# Fitting an antibody to ISG20L2

A phenylalanine sits between a tyrosine and a histidine in a loop of human ISG20L2 (UniProt Q9H9L3), putting three aromatic rings in a row. This protein is our target, and the binder is an antibody Fv. The structures and binding effects described here may be plausible, but all are computed and none is measured.

Target: PRKMVAIDCEMVGTGPKGHVSSLARCSIVNYNGDVLYDEYILPPCHIVDYRTRWSGIRKQHMVNATPFKIARGQILKILTGKIVVGHAIHNDFKALQYFHPKSLTRDTSHIPPLNRKADCPENATMSLKHLTKKLLNRDIQVGKSGHSSVEDAQATMELYKLVEVEWEEHLARNPP

Starting antibody: VH: QVQLVQSGAEVKKPGASVKVSCKASGYTFTSYYMHWVRQAPGQGLEWVGWIDPYSGDTFYAQKFRGRVTMTRDTSISTAYMELSRLRSDDTAVYYCARSGTYYYDSGSRFDPWGRGTLVTVSS VL: QAVLTQPPSVSGAPGQRVTISCTGSSSDIGAGYDVHWYQQLPGTAPKLLIYDNSNRPSGVPDRFSGSKSGTSASLAITGLQAEDEADYYCQSYDSSLEGWVFGGGTQLTVL

Predicted starting complex, target first:
Amino acid sequence: PRKMVAIDCEMVGTGPKGHVSSLARCSIVNYNGDVLYDEYILPPCHIVDYRTRWSGIRKQHMVNATPFKIARGQILKILTGKIVVGHAIHNDFKALQYFHPKSLTRDTSHIPPLNRKADCPENATMSLKHLTKKLLNRDIQVGKSGHSSVEDAQATMELYKLVEVEWEEHLARNPP
Amino acid sequence: QVQLVQSGAEVKKPGASVKVSCKASGYTFTSYYMHWVRQAPGQGLEWVGWIDPYSGDTFYAQKFRGRVTMTRDTSISTAYMELSRLRSDDTAVYYCARSGTYYYDSGSRFDPWGRGTLVTVSS
Amino acid sequence: QAVLTQPPSVSGAPGQRVTISCTGSSSDIGAGYDVHWYQQLPGTAPKLLIYDNSNRPSGVPDRFSGSKSGTSASLAITGLQAEDEADYYCQSYDSSLEGWVFGGGTQLTVL
């Protein structure tokens, strides 16, 4: 069987008026939730809005952060050949300027059996915080210091495990 | 070519204030942080603080908080450092130095430096 | 006093190798922050010599090199030349002080 990892990213605002989302932190965990990668990442252009309330990113984190080009290479090396689990994962791939093969991608925001377990409509897009509270009885993204990408990546992997057998069988019968 | 041109030497009495300027050219002023570093005669380098010219945000070394104010005027690409309640031990050359905010042209390293502004505090 | 510790002086004859140490703490170099080195010729402003521990800017000869390990960094100069006579400063970031920190400087004399 293929190895599986979960990824979560935090973005800051760059470009005019800070409207462009640029990668500023990335965390990757293995199947057991062990941290494989966790780095602050320096975007290739000027940061206009740290978005600290949600991102947890502060100016100090950027002082010696890993440059985007280097970090991207490191991250892609970890992701290559693996099943990659994320929540609304297209945003993470967009920030990485990379698209992982669909057959190896798992998006916990678009898995009908997971929504069903949470007593949510199968085609609804539910937040990671909401699913984690309902299905794992845990609060994540707590406090005023922003999200932890490690915490979020770990929660994403745990959520996927709840439906892994069913969903992997579904995908084997219905290749993307 | 990238240049940082600083204002001329100043002589001040204890208790006064001084404002030193640093005019940037040859690059986009608001895309890089500006730092201030001082060097007392015969002594080493001491970091004073930085300003982000884009936002105007500042951060000062603890030793200088309450006495230093850093500002900028983006219309003339100029950064300023004002130090108040001067003491004789504030006598030093004050340098401005650029640092970047992203990988290729940036990081925590200081490049280039201004030529320095001598501030002499004597009674 | 300087947060980063450097020897006050070093000397060497032309053609020799010298090293300049820079020792920090668990809150600066030991926390993984990069080290930069500056050369200050007499009567001039500092000039970037080595950045991000070991990188040379354009125009700096390859006889200058840097390294970092644990809580310490080192600048090595091989093929020592008279023009290398200067003061050398290391620099890093310190999370306890929330600011940039310099070494006390090392005066290099070429004999």

Antibody residues carry H: or L: for the heavy or light chain and are numbered sequentially along each. Target residues have no prefix. Each mutant is compared with the parent sequence, meaning the best design so far. At first that is the starting antibody, which has no reliable placement on the target.

## 1. H:D52N and H:D57G

Predicted affinity with H:D52N and H:D57G: as poor as the parent sequence. Two negative charges leave CDR-H2, but the antibody still finds no convincing position.

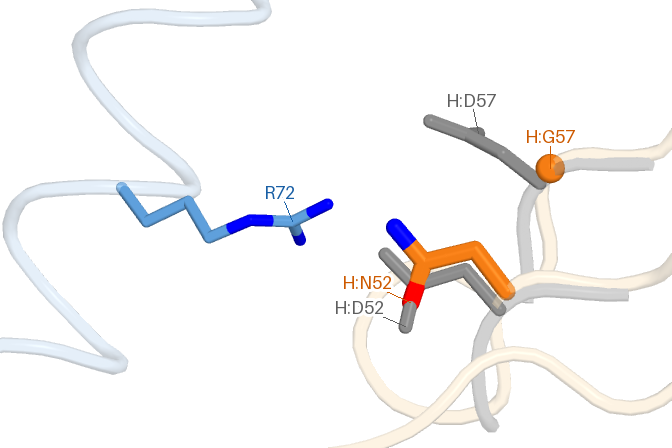
H:D52N and H:D57G near R72, with the old binder overlaid on the new pose, old side chains gray, new ones orange and target residues blue. Dashes in these pictures mark polar contacts in a single prediction; the text follows the consensus of the predictions, so the two can differ.

## 2. H:D52N and H:T101D

The H:D52N, H:T101D variant is modelled as an equally poor binder. Moving a negative charge from CDR-H2 to CDR-H3 leaves the binding mode unresolved.

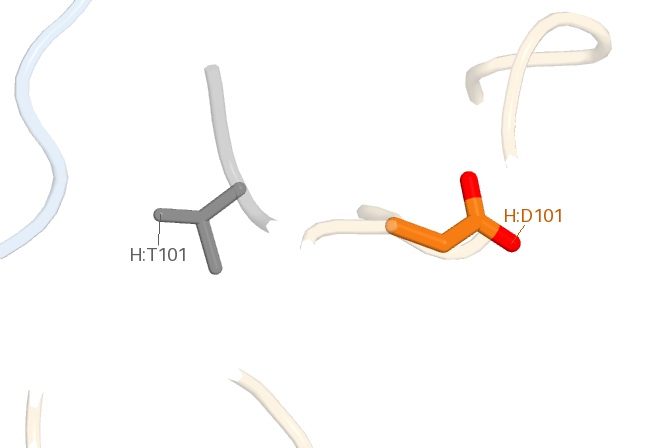
H:T101D in overlay, with no target residue close enough to draw.

## 3. H:D52N and H:G100Y

The short version for H:D52N with H:G100Y: no change expected. CDR-H3 trades a flexible glycine for a large ring, yet no dependable interface emerges.

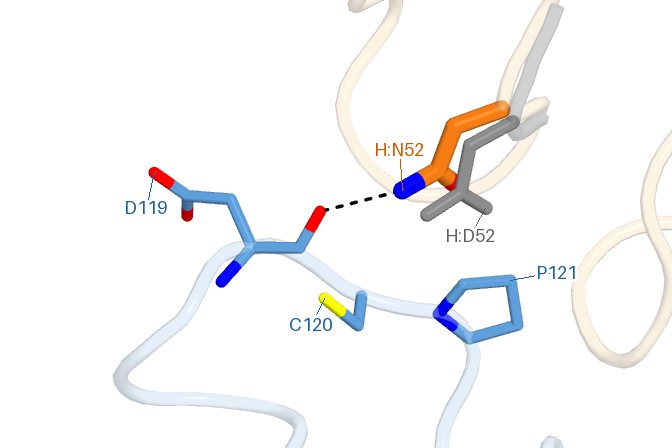
H:D52N in overlay, beside D119, C120 and P121.

## 4. H:D52N and H:T58E

With H:D52N and H:T58E in place, the binder is predicted to match the parent sequence. Relocating an acid within CDR-H2 leaves the placement uncertain.

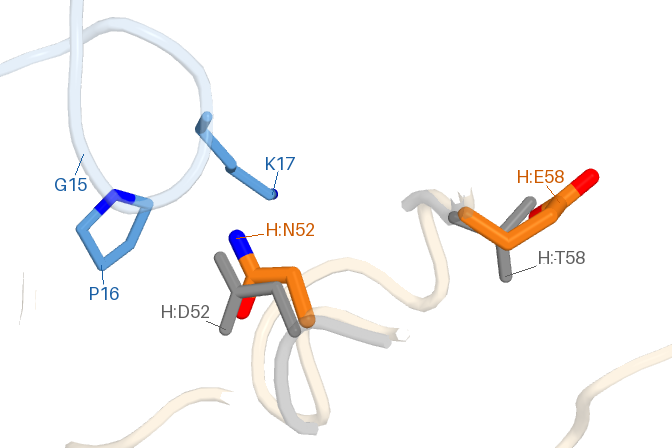
H:D52N and H:T58E in overlay, beside G15, P16 and K17.

## 5. H:D52N, H:S108P and L:A31M

Computed affinity with H:D52N, H:S108P and L:A31M: no departure from the parent sequence. A rigid proline in CDR-H3 and a longer hydrophobic side chain in CDR-L1 yield no trustworthy contacts, so the starting antibody stays.

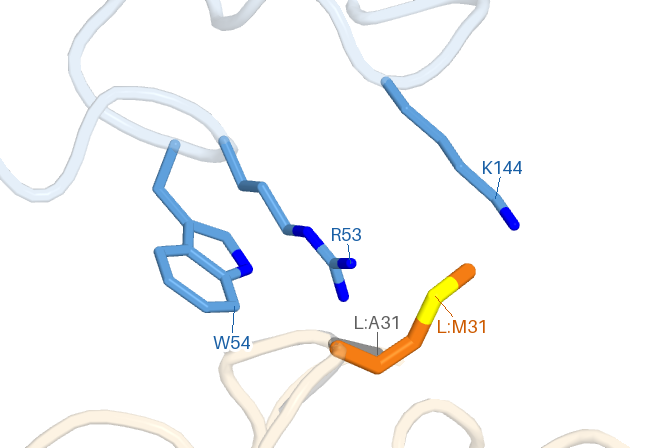
L:A31M in overlay, beside R53, W54 and K144.

## 6. H:D57F, H:S108P and L:A31L

The variant carrying H:D57F, H:S108P and L:A31L is predicted to be a far stronger binder, and it adopts a well-defined pose. H:F57 in CDR-H2 rests against the helical residues F68, K69 and R72, as well as Q97. H:P108 meets F99, the phenylalanine in the aromatic loop. L:L31 only brushes R2, T80, G81, P101 and L104.

A phenyl ring can lie against another ring and the hydrocarbon stems of lysine and arginine, which may explain why it suits a patch whose charges seem to invite aspartate. Proline may also steady CDR-H3. The substitutions arrive together, so none earns sole credit, and all three enter the parent sequence.

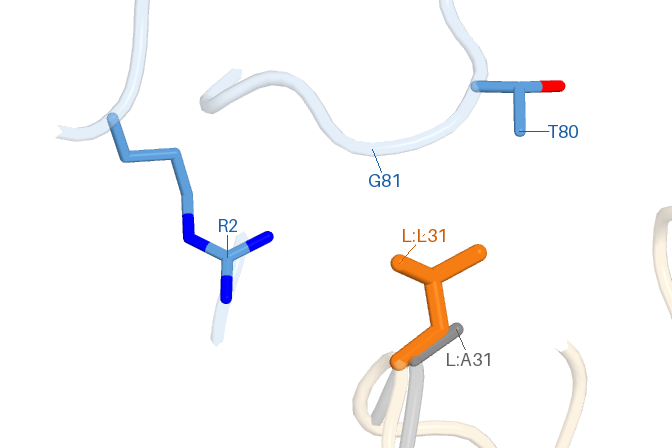
L:A31L in overlay, beside R2, T80 and G81.

## 7. H:D52S, H:S55T and H:F57D

In short, H:D52S, H:S55T and H:F57D give worse predicted binding. H:D52 hydrogen-bonds to Q97, whereas serine makes no lasting contact. H:T55 meets V20 instead of grazing C45 and Q97. H:D57 hydrogen-bonds to Q97 but gives up the packing against F68, K69 and R72.

The antibody also shifts. CDR-H3 picks up contacts with F93, K94 and T105, while H:Y33 leaves Q97 and H:Y103 leaves F99 and the H100 backbone. The gains apparently fail to cover the losses.

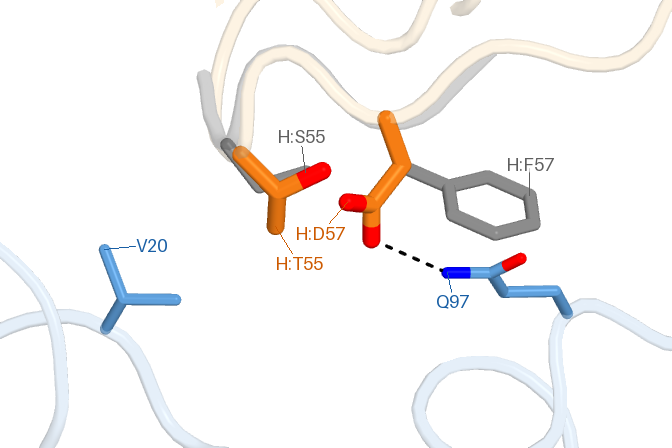
H:F57D and H:S55T in overlay, beside V20 and Q97.

## 8. H:D52N, H:F57D and L:S95T

With H:D52N, H:F57D and L:S95T, the binder is expected to fall far short of the parent sequence, and its placement becomes unreliable. In the parent sequence, L:S95 in CDR-L3 merely skims T80, while H:D52 holds Q97 and H:F57 covers the helix. That makes the heavy-chain substitutions the likelier cause.

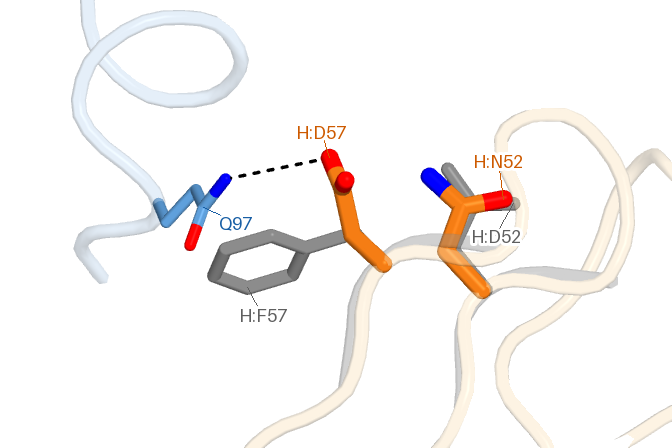
H:F57D and H:D52N in overlay, beside Q97.

## 9. H:D52N, H:Y54F and H:F57D

Predicted affinity with H:D52N, H:Y54F and H:F57D: a steep decline, again without a credible pose. H:Y54 lies against P16 and V20, and phenylalanine preserves its ring, so suspicion falls on the pair shared with mutant 8.

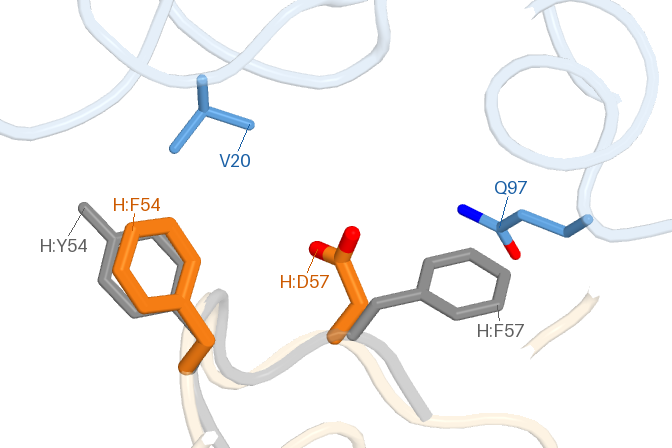
H:Y54F and H:F57D in overlay, beside V20 and Q97.

## 10. H:D52N, H:F57D and L:L31A

The H:D52N, H:F57D, L:L31A variant is modelled as a far weaker binder with no settled position. It removes both the ring on the helix and the leucine near T80 and G81. H:P108 remains but, as in mutant 5, seems insufficient to hold the interface.

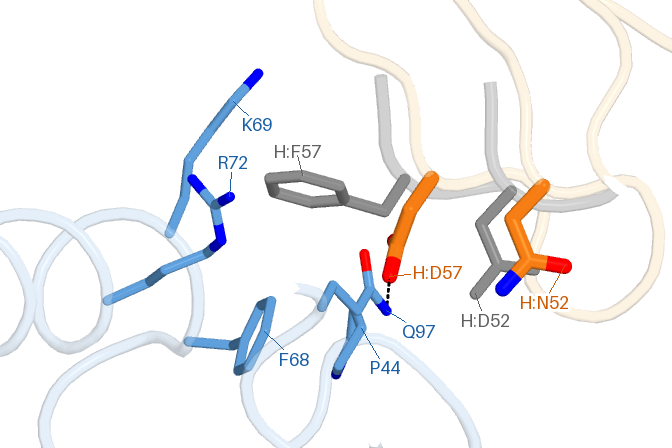
H:F57D and H:D52N with P44, F68, K69, R72 and Q97.

## 11. H:D52N, H:S55T and H:T58E

The short version for H:D52N, H:S55T and H:T58E: better predicted binding. H:N52 keeps the hydrogen bond and packing with Q97, so that contact needs no charge. Threonine's extra methyl group may be what firms up position 55's glancing contact with C45. Where H:T58 hardly reaches K69, H:E58 forms a salt bridge and a backbone hydrogen bond with it. Elsewhere, H:Y103 gains H90 and L:D34 pairs with K102.

All three substitutions join the parent sequence. Since asparagine is tolerated here, H:F57D looks like the main liability in mutants 8 to 10.

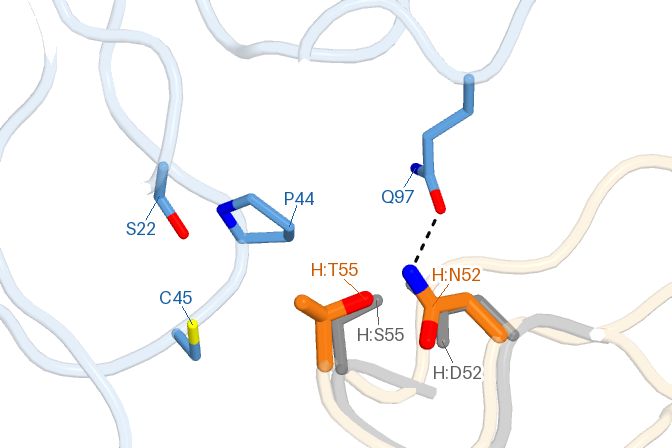
H:S55T and H:D52N with S22, P44, C45 and Q97.

## 12. H:Y103T and L:G32M

With H:Y103T and L:G32M in place, the binder is predicted to underperform the parent sequence by a wide margin. H:Y103 in CDR-H3 spans H90, F99 and K102. The smaller threonine keeps K102 and hydrogen-bonds to the H100 backbone, but loses the aromatic partners. In CDR-L1, methionine leans on L104 where glycine grazes P101 and S103.

Neighbors gain contacts with F99 and K102, but H:W50 loses Q97, H:Y102 loses H90, and the H:E58 salt bridge breaks. The missing ring, the bulk replacing glycine, or both could be responsible.

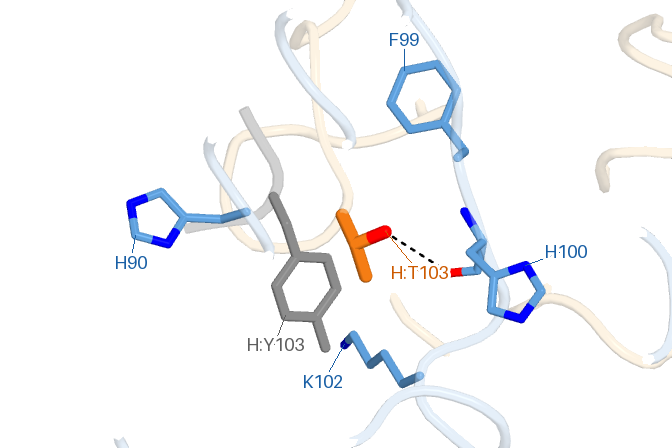
H:Y103T with H90, F99, H100 and K102.

## 13. H:S106K

Computed affinity with H:S106K: about level with the parent sequence, which is retained. Neither side chain at this CDR-H3 position engages the target steadily. Elsewhere, H:Y54 gains T14, L:L31 gains L104 and L:Y93 gains Y98, while H:E58 loses its salt bridge and H:Y103 slips off F99. These changes may cancel out, or simply matter little.

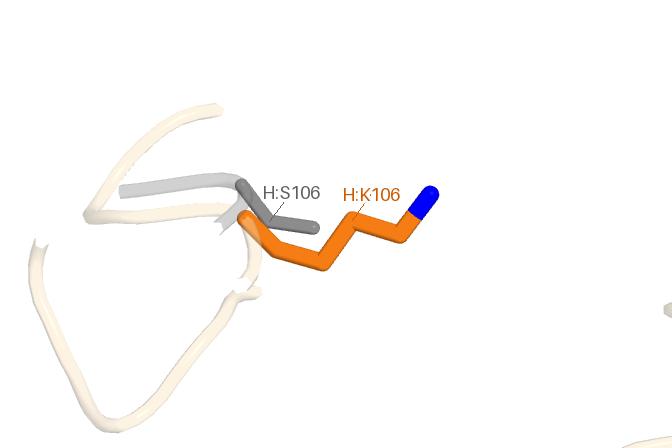
H:S106K, with no target residue close enough to draw.

## 14. H:Y54H, L:D34E and L:D52E

The variant with H:Y54H, L:D34E and L:D52E is predicted to be a stronger binder. Histidine keeps tyrosine's contact with V20 but drops G15 and P16. In CDR-L1, L:E34 swaps a salt bridge with K102 for a hydrogen bond to its backbone. In CDR-L2, L:E52 preserves the salt bridge to that lysine.

These local contacts do not readily explain the gain. It may come from adjustments elsewhere: H:Y33 meets F99, H:Y102 meets F93 and H:D105 forms a salt bridge with K94, although H:Y103 leaves H90. All three substitutions are carried forward.

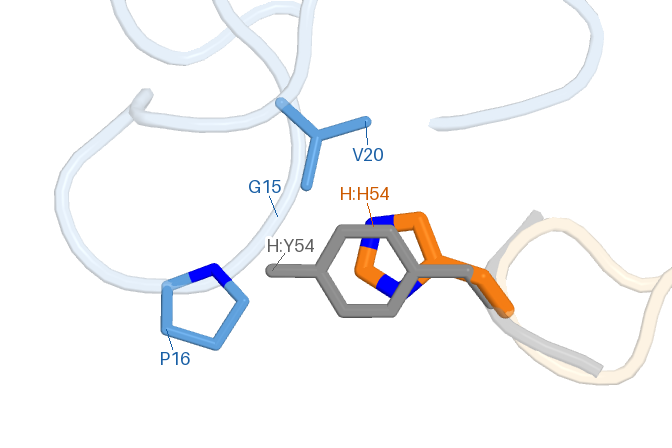
H:Y54H with G15, P16 and V20.

## 15. H:F57M and L:L31M

In brief, H:F57M with L:L31M brings little change in expected binding, and neither is kept. H:M57 holds on to K69 and trades F68 and R72 for P44, while H:F59 takes over R72. L:M31 keeps G81, settles against T80 and adds a backbone hydrogen bond with R2. Position 57 may therefore need hydrophobic bulk more than a ring, though the light-chain gains could mask a loss.

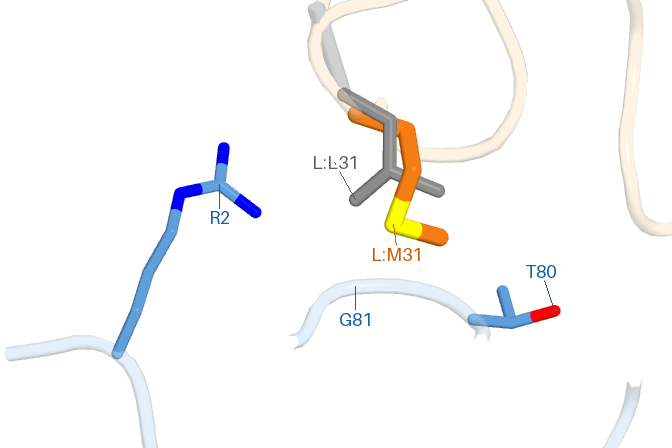
L:L31M with R2, T80 and G81.

## What this target wants

The best design is mutant 14, predicted to bind far better than the start through a confidently modelled interface. It carries H:D52N, H:Y54H, H:S55T, H:D57F, H:T58E, H:S108P, L:A31L, L:D34E and L:D52E.

Final antibody: VH: QVQLVQSGAEVKKPGASVKVSCKASGYTFTSYYMHWVRQAPGQGLEWVGWINPHTGFEFYAQKFRGRVTMTRDTSISTAYMELSRLRSDDTAVYYCARSGTYYYDSGPRFDPWGRGTLVTVSS VL: QAVLTQPPSVSGAPGQRVTISCTGSSSDIGLGYEVHWYQQLPGTAPKLLIYENSNRPSGVPDRFSGSKSGTSASLAITGLQAEDEADYYCQSYDSSLEGWVFGGGTQLTVL

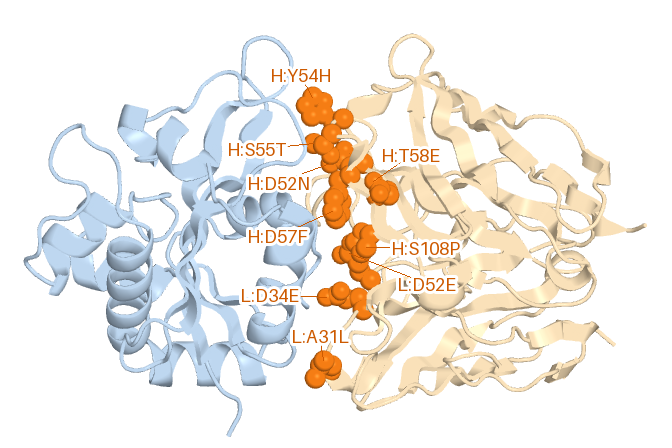
The final complex, with the target pale blue, the binder pale orange and side chains that differ from the start as orange spheres.

The predictions favor an aromatic, hydrophobic cradle for the loop around F99. H:Y33, H:Y103, H:P108 and L:W100 surround that ring, L:Y33 engages Y98 and P101, and H:Y102 and H:Y104 extend the interface to H90. At the edge, leucine or methionine at L:31 suits G81.

In CDR-H2, they favor a large nonpolar side chain at H:57 against the helix bearing K69, and a hydrogen-bonding partner for Q97 at H:52, such as asparagine. Alongside these, H:H54 meets V20 and H:T55 meets C45. Acids fit at H:105, facing K94, and at L:34 and L:52, facing K102. The H:E58 salt bridge comes and goes, and looks less essential.

The predictions argue against aspartate at H:57, despite its positively charged neighbors, and against shrinking H:Y103 while enlarging L:G32. Most of these preferences come from grouped substitutions, so they are best supported in combination.